Researcher: The target is a polyketide cyclase/dehydrase from Oscillospiraceae.

Target sequence: MKRERISQMAAVLHAPVEQVWNVVTDNTDWSWRSDLCAIKEKPDGVTFIEYPKKGSETVFRIVKKDPYRLYAFHMEHAMFTGEWTGEFSKAPSGGTCIVFTERLRIRNPVIWLLSFALMDLHGMQERYFHDLRVKLGEKSDEEA

Starting nanobody sequence: EVQLVESGGGLVQAGGSLRLSCVASGINIADDVLAWYRQPPGNERDWVATILYDKTGYADSVKGRFTVSRDNAKNTLYLQMNSLEPEDTATYYCWDYELKIWGQGTLVTVSS

This is the structural model for those sequences.
């Protein structure tokens, strides 16, 4: 039985793909994330935990890490499980094209219905991309 | 038995400084994600600062004025609060994300 919410967002960044990849995959520097208090890497080398400013932590398990091309992980949270996929490529302009896909599977029907009112998945992705552009020293799309 | 105990709160004039301590007993907190939260009178608890090893994060309202640190030898978390404002008046709590436990809190009152 699928109680799924899918959110996909794409962006073109000016920074080269190596720089974008390094920022996205560096779990030792969460300072650019406006939604997080901390990220803790586990000793197994494939698990990390995000501690948000509000709400419960999410446990991530890396399932694919193909440098500068594909980053994917499984997510485990009190309210959902899911998969995240980040695709990276060179943009024609010389920067980086990213396509991030999040597929959440909500644990029960009541939480699933509430998630439409309480979880702004699109807004959460926009916040992430805004934080990423700021970290990379890029102007917001509004000012371009 | 695992406990977190805050201390160092009190009355201070605006512009002043105060240092809070949170002593852990019954467990070693060196590898834990630790935070300070505060609860202003009549409001919910708000995140203030977080520390994991040598990495720190701060709420925008306290950046540049507050510093979180810890002394692993004393099993103690600190919050140095400088340039205090009346809006900083709250009960301050330490929080361990790993154990999901709170301290009892210490009251800080900043007078104008």
């Amino acid at each position: 039985m699928k109680r799924e919410r899918i959110s996909q967002m794409a962006a073109v960044l000016h920074a080269p793909v190596e720089q974008v990849w390094n920022v996205v995959t560096d779990n030792t520097d969460w300072s650019w994330r406006s939604d997080l208090c901390a990220i803790k890497e586990k000793p197994d080398g494939v698990t990390f935990i995000e501690y948000p400013k509000k709400g419960s932590e999410t446990v991530f398990r890396i399932v694919k890490k193909d440098p500068y091309r594909l980053y994917a992980f499984h997510m485990e949270h009190a309210m959902f499980t899911g998969e995240w996929t980040g695709e990276f490529s060179k943009a024609p302009s010389g920067g980086t094209c990213i396509v991030f896909t999040e597929r959440l599977r909500i644990r029960n029907p009541v939480i699933w219905l509430l998630s439409f009112a309480l979880m702004d998945l699109h807004g959460m992705q926009e916040r992430y991309f805004h934080d990423l552009r700021v970290k990379l020293g890029e102007k917001s799309d509004e000012e371009a | 038995e695992v406990q977190l105990v805050e201390s160092g709160g009190g009355l201070v004039q605006a512009g002043g400084s105060l240092r809070l301590s949170c002593v852990a007993s019954g467990i070693n907190i060196a590898d834990d994600v630790l935070a300070w939260y505060r609860q202003p009178p009549g409001n919910e608890r708000d995140w203030v600062a977080t520390i994991l090893y040598d990495k720190t994060g701060y709420a925008d309202s306290v950046k540049g004025r507050f510093t979180v640190s810890r002394d692993n030898a004393k099993n103690t978390l600190y919050l140095q609060m400088n340039s205090l404002e009346p809006e900083d008046t709250a009960t301050y709590y330490c929080w361990d994300y790993e154990l999901k436990i709170w301290g009892q809190g210490t009251l800080v009152t900043v007078s104008s």

Modeller: The complexes are computed models, and every binding outcome is predicted from them rather than measured.

Researcher: Numbering each chain sequentially, the first round changes the binder's L to F at position 52, in CDR2. What happens?

Modeller: It ranks far lower than the start. L52 rests against target W30 and K40, whereas the F52 variant cannot be placed reliably on the target. The rigid ring may be too bulky for a space that suits leucine, so the start remains the incumbent.

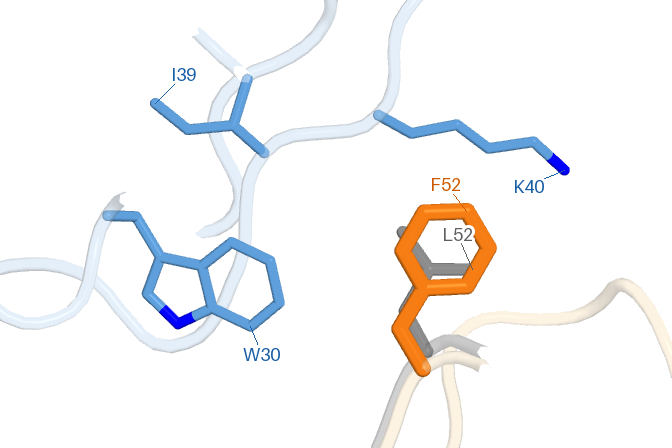
L to F at binder position 52, with the old side chain gray, the new one orange, and target W30, I39 and K40 blue. Only one of the repeated predictions is pictured each time, with dashes for its possible hydrogen bonds; the text goes by what most predictions agree on, which may be fewer bonds.

Researcher: What about D to F at position 31, in CDR1?

Modeller: Predicted affinity is essentially unchanged. Both residues make a backbone hydrogen bond to target K40, which may explain why so different a side chain is tolerated. Binder E98 loses its hydrogen bond to target Y51 without evident net cost. D31 stays.

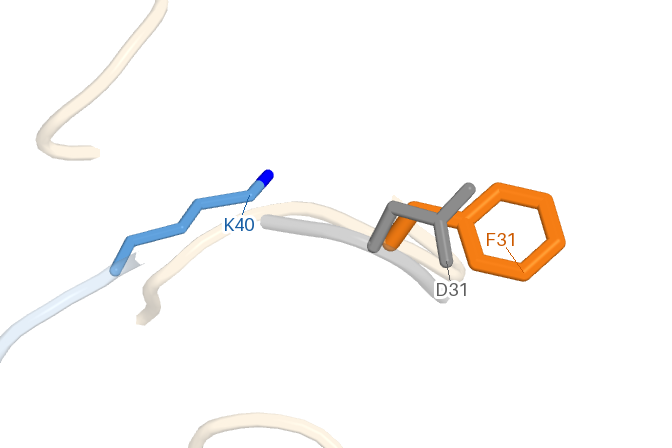
D to F at binder position 31, beside target K40.

Researcher: And V to N at position 33, in the same loop?

Modeller: That variant is much less likely to bind, by the model. V33 lies against target K40 and Y51, and with asparagine no dependable binding arrangement emerges. A polar amide is probably a poor substitute for valine against a lysine's hydrocarbon stem and a tyrosine ring. V33 is kept.

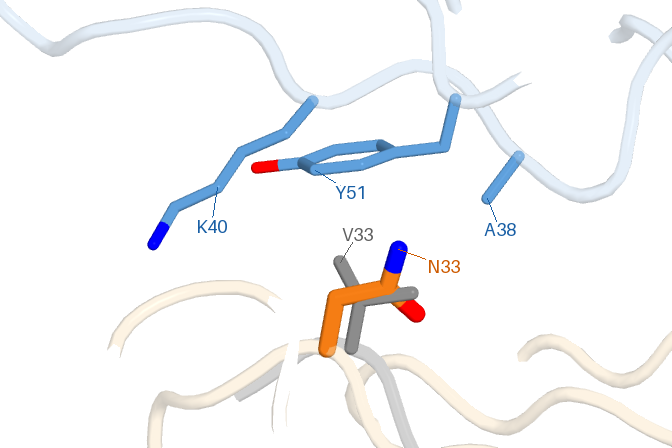
V to N at binder position 33, with target A38, K40 and Y51.

Researcher: How does T to I at position 50, in CDR2, fare?

Modeller: Predicted affinity decreases sharply, and the mutation is dropped. T50 sits against target C37, while the variant's placement is uncertain. Isoleucine keeps threonine's branching but is larger and lacks the hydroxyl, so either crowding or lost polarity could be responsible.

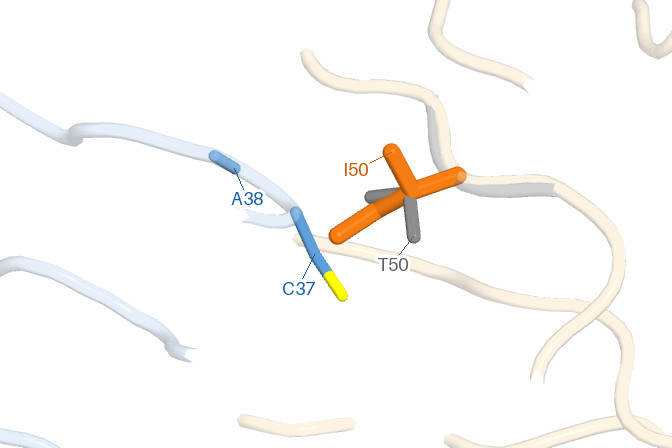
T to I at binder position 50, with the variant laid onto the earlier design's pose, near target C37 and A38.

Researcher: And T to F at position 50?

Modeller: It also ranks far below the incumbent. Threonine's contact with target C37 again gives way to a complex too uncertain to interpret. Both replacements are bigger and more hydrophobic, suggesting that this spot needs something small, perhaps with a hydroxyl. T50 remains.

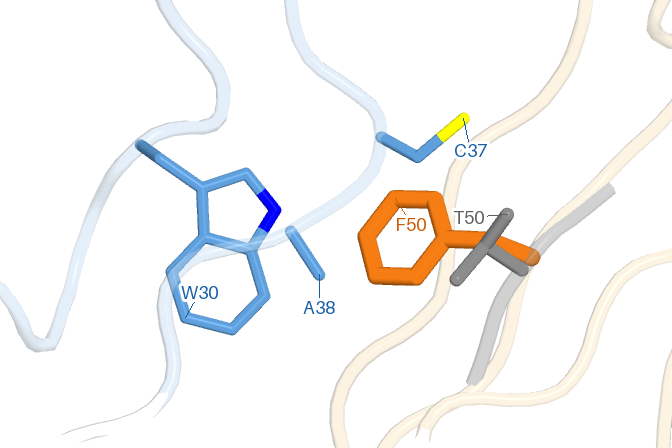
T to F at binder position 50, with target W30, C37 and A38.

Researcher: In CDR3, what does K to N at position 100 do?

Modeller: Predicted affinity decreases. K100 forms a salt bridge with target E57, and the asparagine variant has no well-defined position on the target. A shorter, neutral side chain cannot supply that charge pairing, which plausibly explains the loss. The incumbent keeps K100.

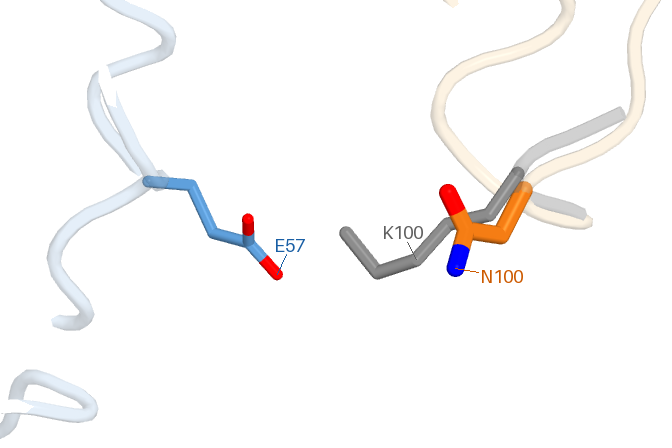
K to N at binder position 100, with target E57.

Researcher: What comes of K to R at position 55, in CDR2?

Modeller: The design is more likely to bind, by the model, and becomes the incumbent. Arginine lies against target T28 and W30, just as lysine does. It preserves the positive charge, and its broad, flat guanidinium group may fit this loop better, though the unchanged partners do not establish a reason.

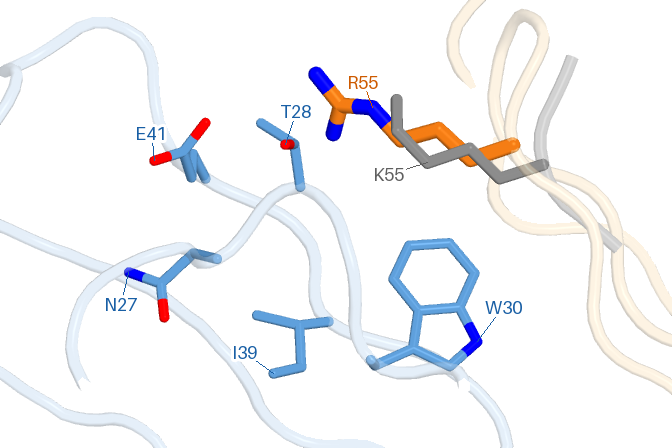
K to R at binder position 55, with target N27, T28, W30, I39 and E41.

Researcher: With R55 in place, what about L to K at position 52?

Modeller: It ranks far lower. In the incumbent, L52 leans on target K40, but with lysine there is no trustworthy bound arrangement. A positive charge beside target K40 may be repelled. Since neutral phenylalanine also does badly, leucine's shape probably matters too, and it stays.

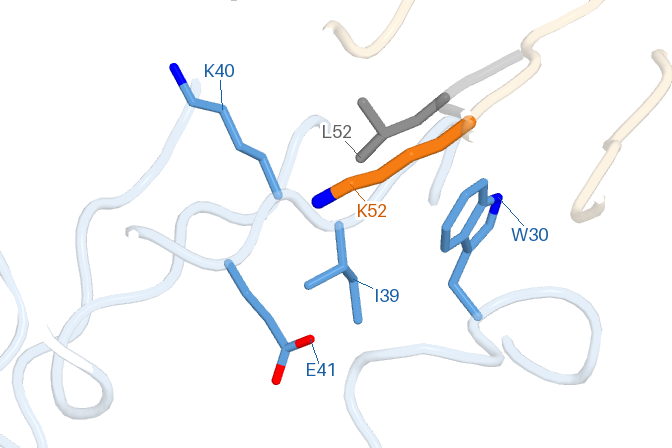
L to K at binder position 52, with target W30, I39, K40 and E41.

Researcher: How does the round with Y to N at position 97, in CDR3, turn out?

Modeller: Predicted affinity increases, and N97 joins R55 in the incumbent. Both the old and new residues touch target Y51. Elsewhere, binder framework residue Y37 gains a hydrogen bond to the backbone of target K53, and binder E44 gains a salt bridge with target K54. Binder E98 trades its hydrogen bond to target Y51 for a packing contact. Removing the large ring may let the nanobody settle so that its framework engages that target loop more fully.

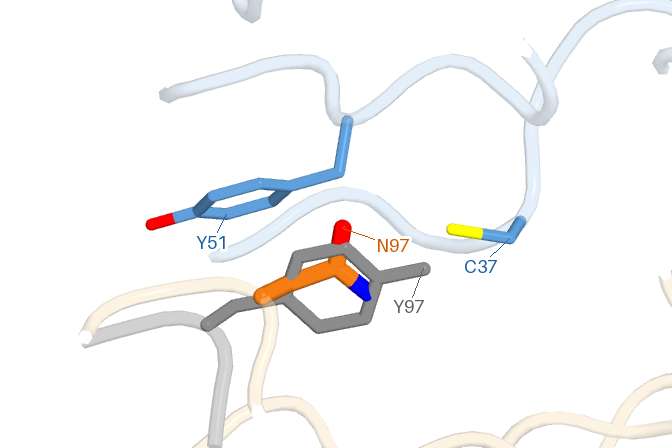
Y to N at binder position 97, with target C37 and Y51.

Researcher: What about R to T at position 55?

Modeller: The model makes this variant far less likely to bind. In the current incumbent, R55 contacts target T28. Threonine meets target W30 instead, as does binder T50, but those contacts evidently do not compensate. Lysine and arginine both reach target T28, so length, positive charge or both may matter here. R55 is retained.

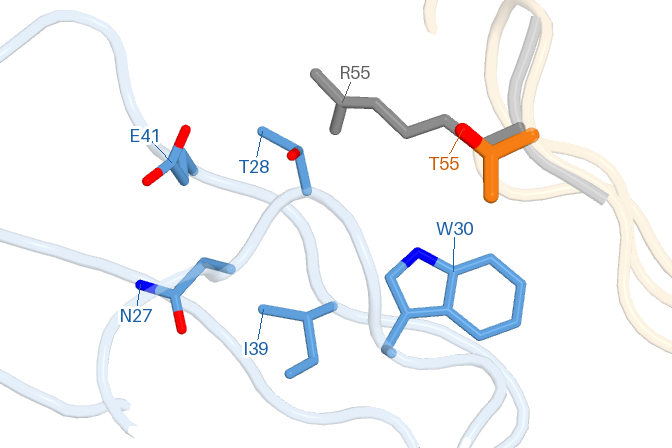
R to T at binder position 55, with target N27, T28, W30, I39 and E41.

Researcher: And L to P at position 99, in CDR3?

Modeller: It ranks higher and is carried forward with R55 and N97. Neither leucine nor proline keeps a consistent contact with the target, but their neighbours change. Binder W95 now lies against target Y51, and binder N97 gains a hydrogen bond to that tyrosine. Binder E98 loses its packing against target K40 and Y51, along with its salt bridge to K40. Proline restricts the backbone, so it may favor a loop shape whose fit around target Y51 outweighs those losses.

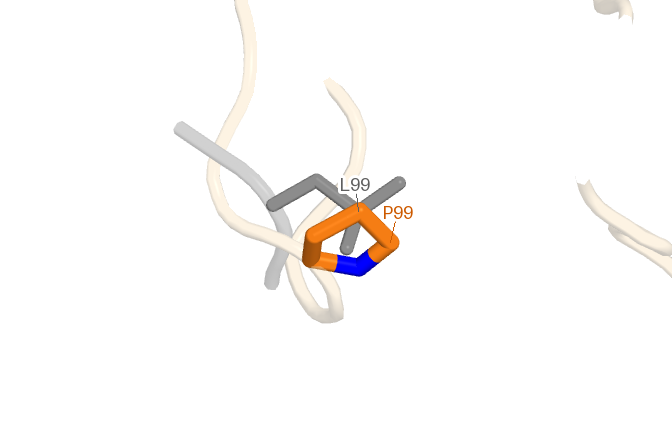
L to P at binder position 99, with no target residue close enough to be drawn.

Researcher: Back in CDR1, what does D to G at position 31 do?

Modeller: Predicted affinity decreases greatly, so D31 stays. The backbone hydrogen bond to target K40 survives, and the contacts do not explain the result. Because phenylalanine is tolerated in the earlier round, losing the negative charge is unlikely to be the whole cause. Glycine may make the loop too flexible.

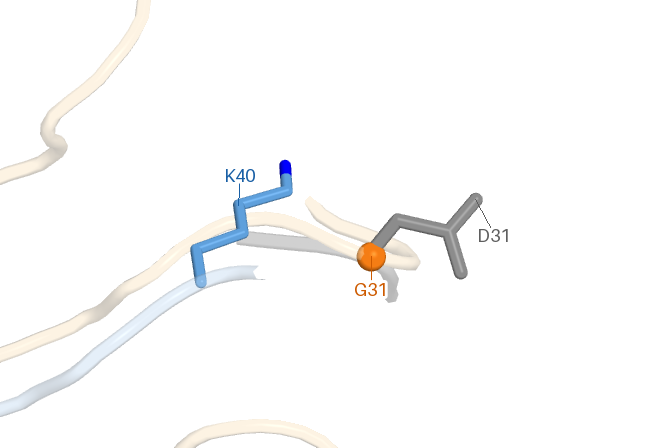
D to G at binder position 31, beside target K40.

Researcher: How about K to L at position 100?

Modeller: This mutation ranks lower and is left out. K100 both rests against target E57 and forms a salt bridge with it, while leucine makes no lasting target contact. With polar asparagine and hydrophobic leucine both falling short, the likely requirement is a positive charge on a long side chain.

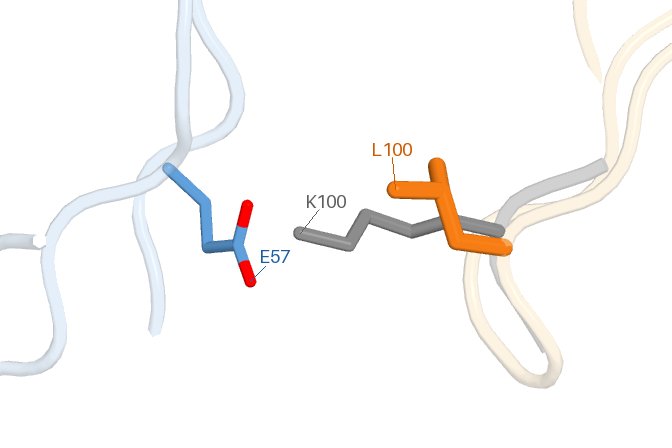
K to L at binder position 100, with target E57.

Researcher: What happens with Y to T at position 53, in CDR2?

Modeller: Binding becomes much less likely, by the model. Y53 only grazes target K40, yet the threonine variant cannot be positioned with confidence. So faint a contact hardly accounts for the drop. The ring may instead support the shape of CDR2, next to binder L52. Y53 is kept.

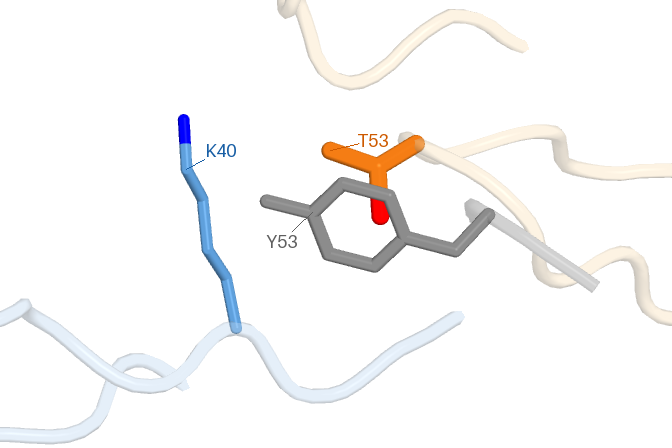
Y to T at binder position 53, near target K40.

Researcher: And V to I at position 33?

Modeller: Predicted affinity decreases, and valine stays. In the incumbent, V33 nestles against target A38, K40 and Y51. Isoleucine keeps A38 and Y51 but loses K40, perhaps because its extra carbon shifts the fit. Taken with the asparagine result, this suggests that both size and hydrophobic character matter.

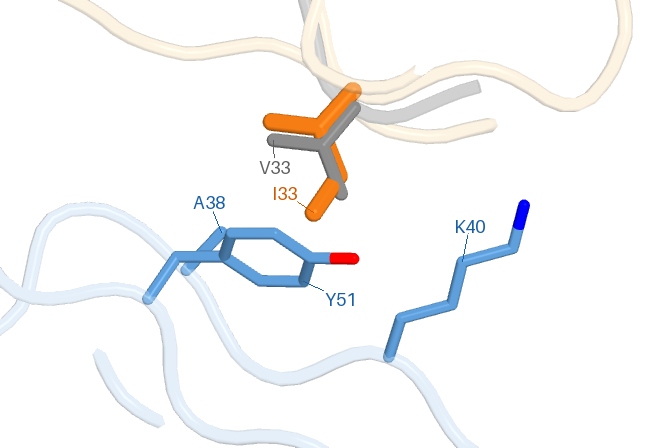
V to I at binder position 33, with target A38, K40 and Y51.

Researcher: What does D to E at position 31 give?

Modeller: It ranks about level with the incumbent, which keeps D31. Glutamate preserves both the charge and the backbone hydrogen bond to target K40. That fits a position that works through its main chain and accepts quite different side chains, though not glycine's lack of one.

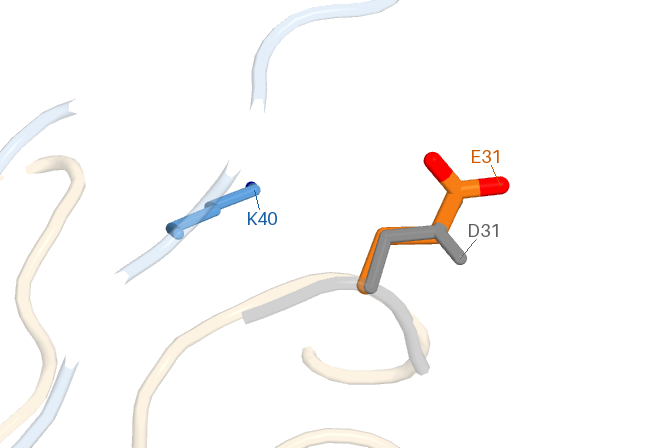
D to E at binder position 31, beside target K40.

Researcher: Which design is best overall?

Modeller: The one combining K to R at position 55, Y to N at position 97 and L to P at position 99. It ranks far higher than the start, and its predicted interface is moderately confident.

Its sequence is: EVQLVESGGGLVQAGGSLRLSCVASGINIADDVLAWYRQPPGNERDWVATILYDRTGYADSVKGRFTVSRDNAKNTLYLQMNSLEPEDTATYYCWDNEPKIWGQGTLVTVSS

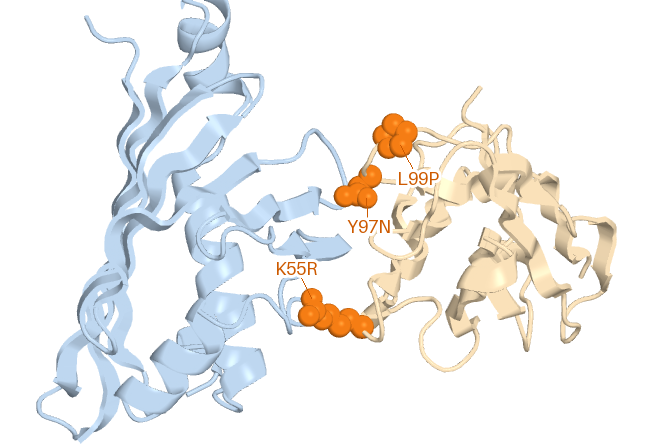
The whole final complex, with the target pale blue, the binder pale orange and the side chains that differ from the start as orange spheres.

Researcher: What does this target want from a binder?

Modeller: The predictions favor a closely sized fit against the target strands bearing C37, A38, K40 and Y51. On the binder, that means a small hydrophobic valine at 33, leucine at 52 and threonine at 50, which in the final model touches target W30 and C37 and hydrogen bonds to the C37 backbone. Binder W95 and the compact, polar N97 meet target Y51, probably helped by proline at 99.

Toward the target's loops, the predictions favor long, positive binder side chains: arginine at 55 against target T28, and lysine at 100 paired with target E57. The framework also takes part, although no mutation tests it. Binder W47 lies against target C37 and K53, binder Y37 bonds to the backbone of that lysine, and binder E44 pairs with target K54.

Binder position 31 contributes a backbone hydrogen bond and tolerates aspartate, glutamate or phenylalanine. The predictions argue against glycine there, larger hydrophobic residues at 50, phenylalanine or lysine at 52, and a polar or larger residue at 33. They also favor keeping the tyrosine at 53 and avoiding shorter, neutral side chains at 55 and 100.